Biochemist: The target is a NUDIX domain-containing protein from Niallia taxi.

Target sequence: MNEVFGEKVTNSHYCYRKDVYAVTLLEGKVMTVLNSHGHYFLPGGGVEVGESNLDCLAREVLEETGYTLEKAKYIGNASNYFTSLKNNPIHNDGYFYLTSIGECVQNPMETEYCMEWVDVKKSLSLLIHSHHVWAVKKAALKNL

Starting binder: MDYTEVERVDLNFDALMDGEGFSKEQKREYLALFRRMRAESDDENERQVAEIFIEEIEALLRQ

Backbone model:
């Protein structure tokens, strides 16, 4: 089932991007990443050519947080439509996974992000993307 | 017991949160379940999740 968020402008040509995202829940908190502008995201990113969703997810979690990915259960797909600051219409086609992490095996390679554990309820107002908020709610219900 | 009912409905998260999914009466049933969970659960994490869905369902029912 594909949920759609954001404002899709009729007759616009949207630049498509397939992203995968991790919803890691632990002790009432969700794992997030915070950029230098104060924006909160779920760990994740764009699937590269020749890369499976799970390989991408493991790579992005490792790069952004330093943690290995242990388990991933697909929980759904949701899209977000927005116009970038450079006036590019973007279709972010997100695939979301309920995840568990393993060991921290390195410092994060992404210098502009800082990993942060955030209370699940607080994350719903902090996460900048509506389809991330949706995914956290869905994962939280499933994880009961 | 009550959590088993929530788990079965977890397969229907979209129906619960969609305005055209579950009826108002079904939504009220889940609201009662989450209110009971908030009041009775020994698990702080379960109470937090219950509070989230109480607020969401209350907002949907006010529309």
């Amino acid at each position: 089932m594909n949920e759609v968020f954001g404002e899709k402008v009729t007759n616009s040509h949207y630049c498509y991007r397939k992203d995968v995202y991790a919803v890691t829940l632990l002790e009432g908190k969700v794992m997030t990443v915070l950029n230098s502008h104060g924006h909160y995201f779920l760990p994740g990113g764009g699937v590269e050519v020749g890369e499976s969703n799970l390989d991408c997810l493991a790579r992005e979690v490792l790069e952004e947080t330093g943690y290995t990915l242990e388990k991933a259960k697909y929980i759904g797909n949701a899209s977000n439509y927005f116009t970038s600051l450079k006036n590019n219409p973007i279709h972010n086609d997100g695939y979301f996974y309920l995840t568990s992490i393993g060991e921290c095996v390195q410092n994060p390679m992404e210098t502009e992000y800082c990993m942060e554990w955030v209370d699940v309820k607080k994350s719903l107002s902090l996460l900048i993307h509506s389809h991330h908020v949706w995914a956290v709610k869905k994962a939280a219900l499933k994880n009961l | 017991m009550d959590y088993t009912e929530v788990e079965r409905v977890d397969l229907n998260f979209d129906a619960l949160m969609d305005g055209e999914g579950f009826s108002k009466e079904q939504k009220r049933e889940y609201l009662a379940l989450f209110r009971r969970m908030r009041a009775e659960s020994d698990d702080e994490n379960e109470r937090q999740v219950a509070e989230i869905f109480i607020e969401e369902i209350e907002a949907l029912l006010r529309q």

Every structure and outcome here is a computed prediction, not a measurement.

What do the binder mutations F13Y and E56H do?

Structural biologist: Together they are predicted to be harmful. In helix 1, F13 lies against the target's W134, K137, K138 and L141; tyrosine meets only L141 and K142 as the binder shifts. In helix 3, histidine replaces a salt bridge to target K137 with a hydrogen bond. Either loss could be responsible.

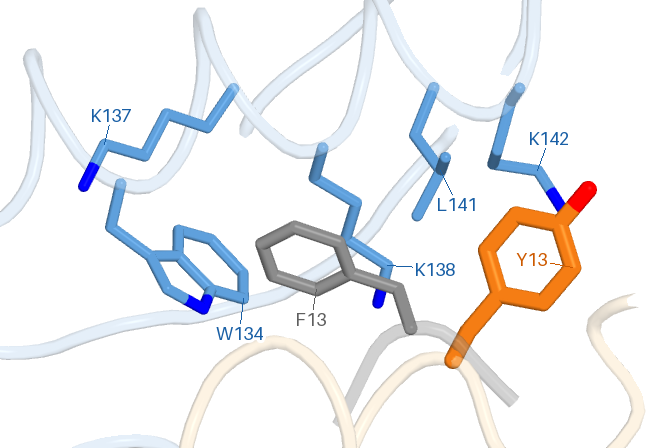
F13Y near target W134, K137, K138, L141 and K142, with the old side chain gray, the new orange and target residues blue. The close-ups each come from a single predicted structure, whose polar contacts are dashed; the text goes by what most predictions agree on, which may be fewer bonds.

Biochemist: How about E51R with E55R, in helix 3?

Structural biologist: The predicted effect is strongly negative. Both glutamates form salt bridges with target K121, whereas the arginine candidate has no reliable placement. Charge repulsion is a likely reason.

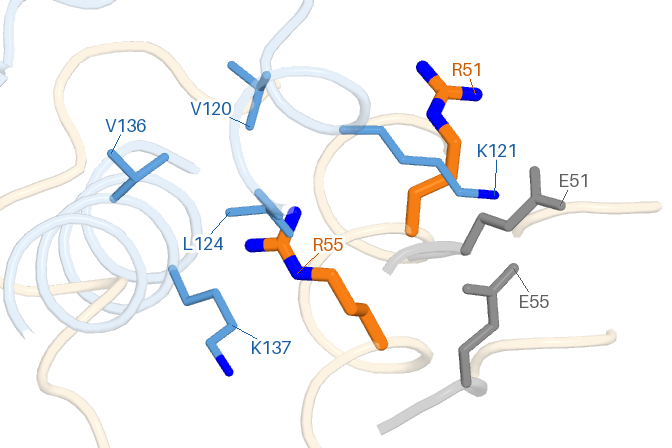
E51R and E55R, overlaid on the earlier pose, near target K121 and L124.

Biochemist: And Q48L, on the same helix?

Structural biologist: That is a better predicted binder, and becomes the incumbent. Glutamine hydrogen-bonds to the target backbone at G28, V120 and K121. Leucine gives up those bonds but still rests against V120 and K121, suggesting that nonpolar contact serves better here. Binder D14 also gains a hydrogen bond to target W134.

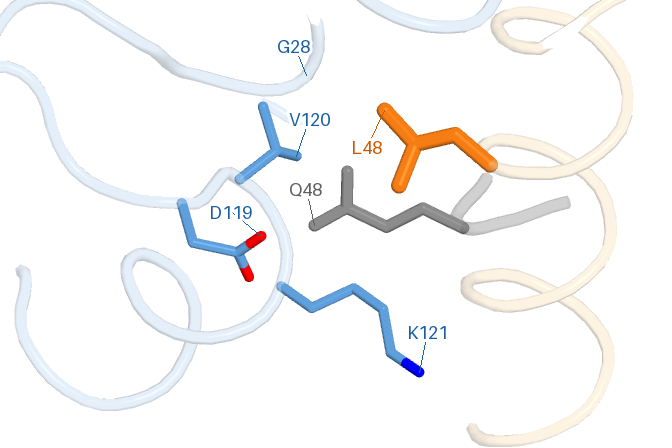
Q48L beside target G28, V120 and K121.

Biochemist: What about V6F in helix 1 with E46L in helix 3?

Structural biologist: The pair is computed to be unfavorable. Both positions keep touching target L144, and phenylalanine also reaches L141, but binder D14 loses its salt bridge to target K138. That may outweigh the added nonpolar contact.

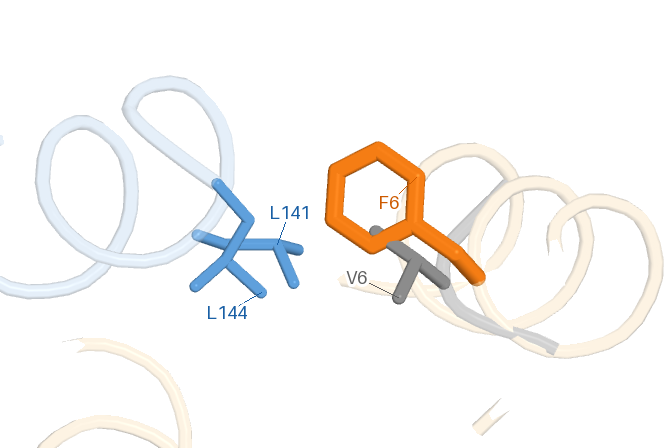
V6F beside target L141 and L144.

Biochemist: And E46S alone?

Structural biologist: It is predicted to impair binding. Glutamate leans on target L144, which serine hardly reaches, so a longer side chain seems useful.

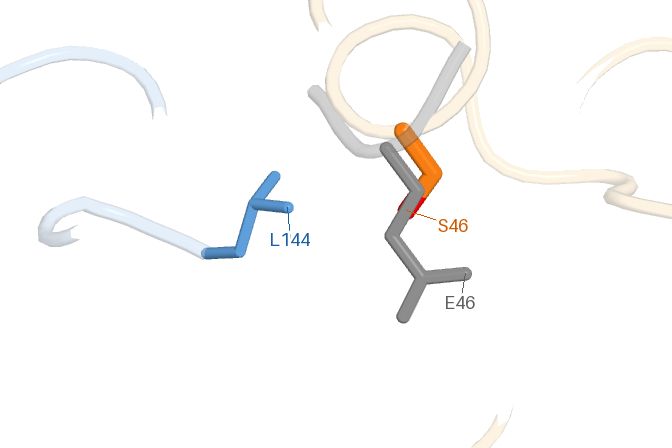
E46S beside target L144.

Biochemist: What does V9S do in helix 1?

Structural biologist: Its predicted effect is negative. Valine sits against target L141, while the small, polar serine makes no lasting contact. Binder D10 also loses its salt bridge to target K142. Valine probably helps seat this helix.

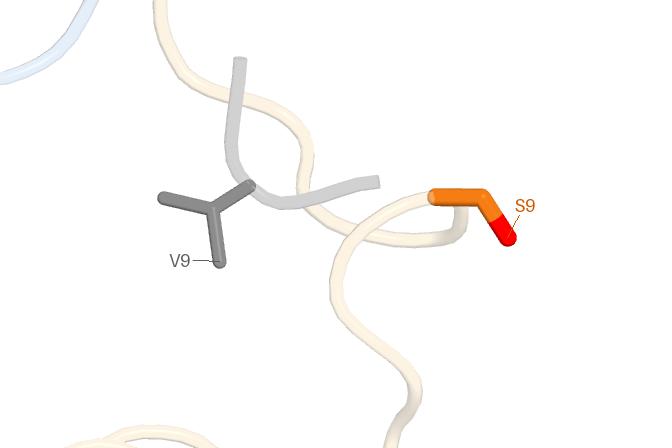
V9S, with the old binder overlaid on the new pose.

Biochemist: How does M17Q in helix 1 fare with V49I in helix 3?

Structural biologist: The combination is predicted to be very harmful, with no dependable binding arrangement. M17 only grazes target K137, whereas V49 nestles among target A140, L141 and L144. Isoleucine might crowd that spot, though the methionine's loss could also matter.

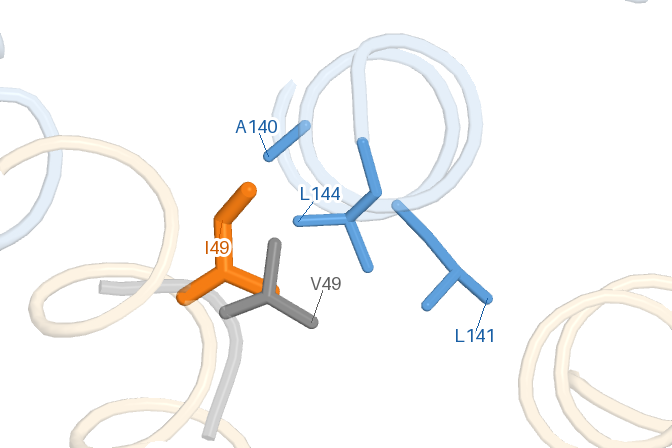
V49I among target A140, L141 and L144.

Biochemist: And N45L with E56V, both in helix 3?

Structural biologist: This is a far poorer predicted binder, again without a trustworthy placement. N45 merely brushes target N143 and L144, but E56 forms a salt bridge with target K137 that valine cannot make. I suspect that loss, though neither mutation is isolated.

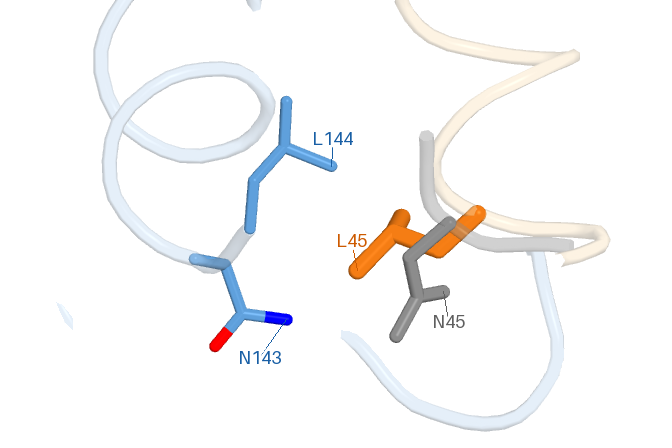
N45L beside target N143 and L144.

Biochemist: What happens with V6A and F53W?

Structural biologist: They are computed to be highly unfavorable. Alanine lets go of target L144, and in helix 3 tryptophan meets target K137 instead of L141. Binder F13 loses target W134 and K137, so the size changes may disturb neighboring packing.

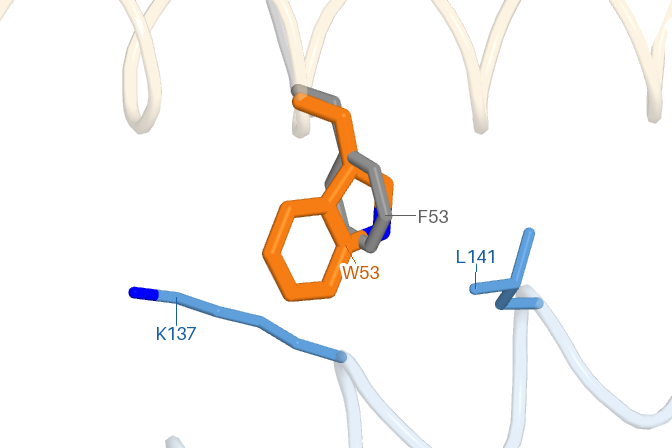
F53W beside target K137 and L141.

Biochemist: What about D18N, in a loop, with L48Q?

Structural biologist: The predicted effect is sharply negative. Residue 18 goes from no stable contact to skimming target E3. Glutamine regains its backbone hydrogen bonds, but binder D10 and D14 lose their links to target K142 and W134. This fits the earlier preference for leucine, although D18N may contribute.

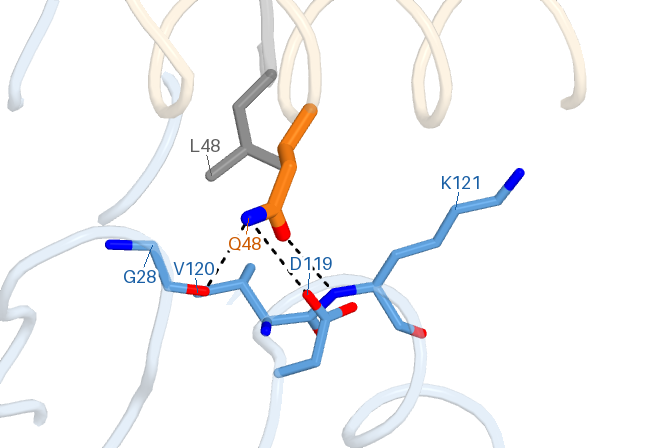
L48Q beside target G28, V120 and K121.

Biochemist: And Y3R with V6L, in helix 1?

Structural biologist: They are predicted to improve binding, and both enter the incumbent. Arginine just reaches target L144, where tyrosine had no consistent contact. Leucine keeps valine's contact with L144 and may fit it better, but the credit belongs to the pair.

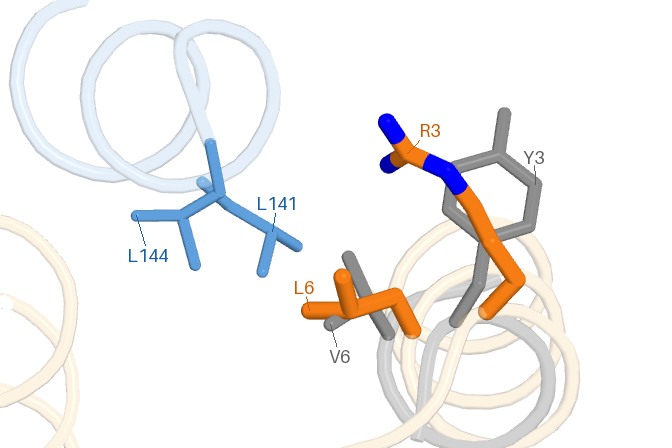
Y3R and V6L near target L141 and L144.

Biochemist: What do A50G and E51D do in helix 3?

Structural biologist: They are predicted to be helpful, and are carried forward too. Residue 50 stays clear of the target, and the shorter aspartate touches target K121 without glutamate's salt bridge. Binder M37 and F53 gain contacts with target L144 and K137, respectively, so the helices may settle differently.

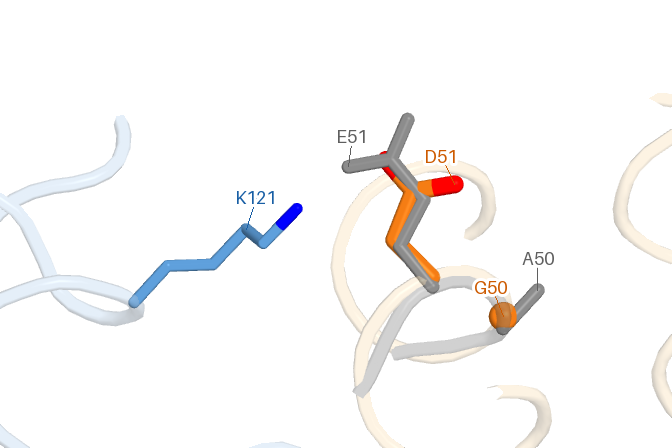
A50G and E51D near target K121.

Biochemist: How about R35Q in helix 2 with N45F?

Structural biologist: The pair is predicted to be harmless but no better, so the incumbent stays. Residue 35 remains off the interface. Phenylalanine turns asparagine's glancing contact into packing against target A140, N143 and L144, but binder V49 loses target L141 and binder I52 loses target K137, perhaps offsetting that.

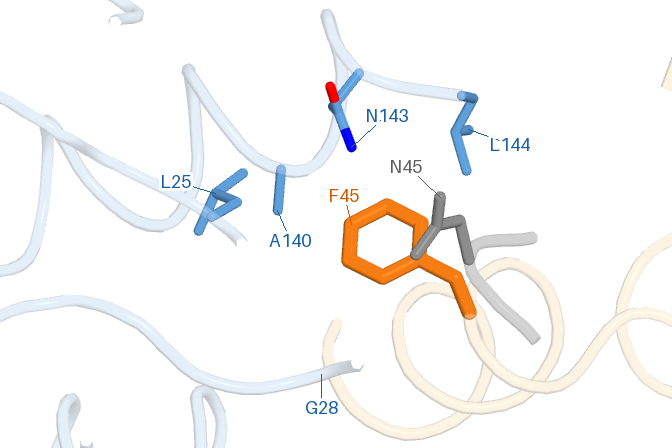
N45F beside target A140, N143 and L144.

Biochemist: And L6I with V9T?

Structural biologist: That candidate is a much poorer predicted binder. Isoleucine still meets target L144, but threonine scarcely touches target L141, and binder M37 loses L144. As with serine, a hydroxyl at position 9 seems ill suited to facing leucine, though L6I may share the blame.

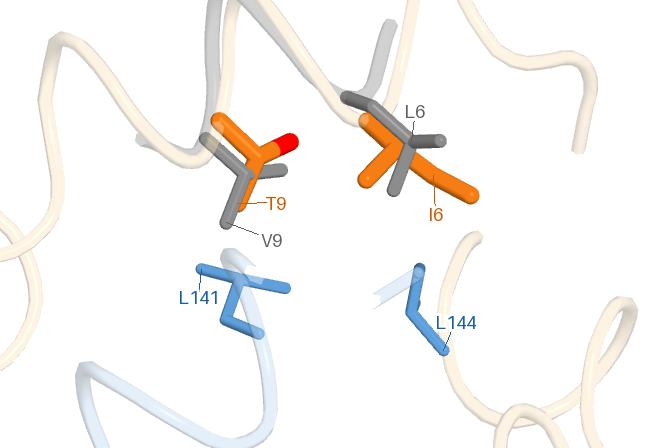
L6I and V9T beside target L141 and L144.

Biochemist: What about D10S in helix 1 with E55D?

Structural biologist: The predicted effect is neutral, leaving the incumbent in place. Serine gives up the salt bridge to target K142, while aspartate forms one with target K121, which E55 no longer contacts steadily. The two may cancel.

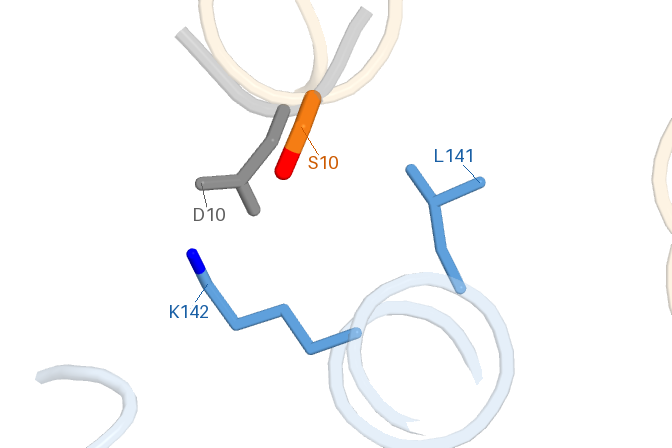
D10S beside target L141 and K142.

Biochemist: And T4A, in helix 1?

Structural biologist: Predicted binding is essentially unchanged, and the mutation is not kept. Neither threonine nor alanine engages the target.

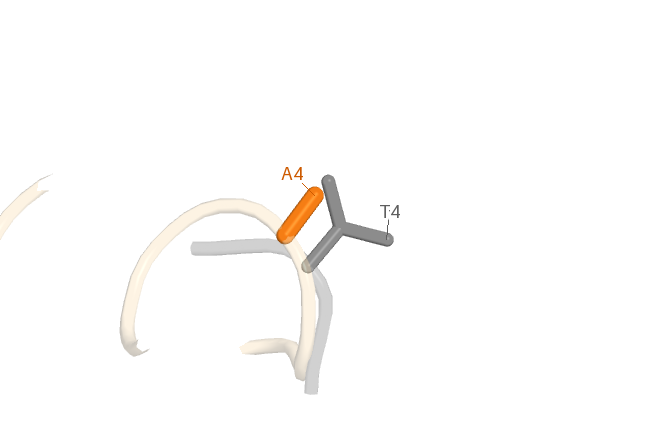
T4A, with no target residue close enough to draw.

Biochemist: Which design comes out best?

Structural biologist: The one carrying Y3R, V6L, Q48L, A50G and E51D. It is a far better predicted binder than the start, with a confidently modelled interface.

Final binder: MDRTELERVDLNFDALMDGEGFSKEQKREYLALFRRMRAESDDENERLVGDIFIEEIEALLRQ

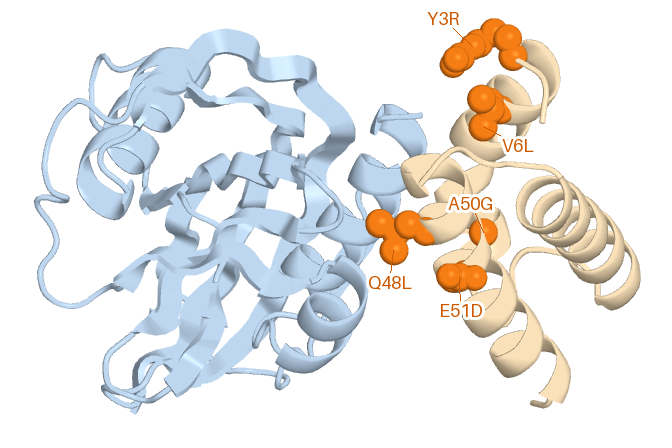
The final complex, with the target pale blue, the binder pale orange and mutated side chains as orange spheres.

Biochemist: What does this target want from a binder?

Structural biologist: The predictions favor nonpolar side chains on binder helices 1 and 3. L6, V9, V49 and F53 cover the target's L141 and L144, helped by M37 from helix 2 and the long side chain of E46. Binder F13 lies on target W134, K137 and K138, and binder I52 on target L124 and K137. At position 48, leucine suits target V120 and K121 better than glutamine does.

Around that core, they favor acidic residues facing the target's lysines: D10 at K142, D14 at K138, D51 at K121 and E56 at K137, although not every salt bridge is essential.

They disfavor small polar residues at 9 and 46. With less certainty, because the mutations come in pairs, they also argue against arginines facing target K121, removing the acid at 56, shrinking residue 6, and enlarging residues 13, 49 or 53.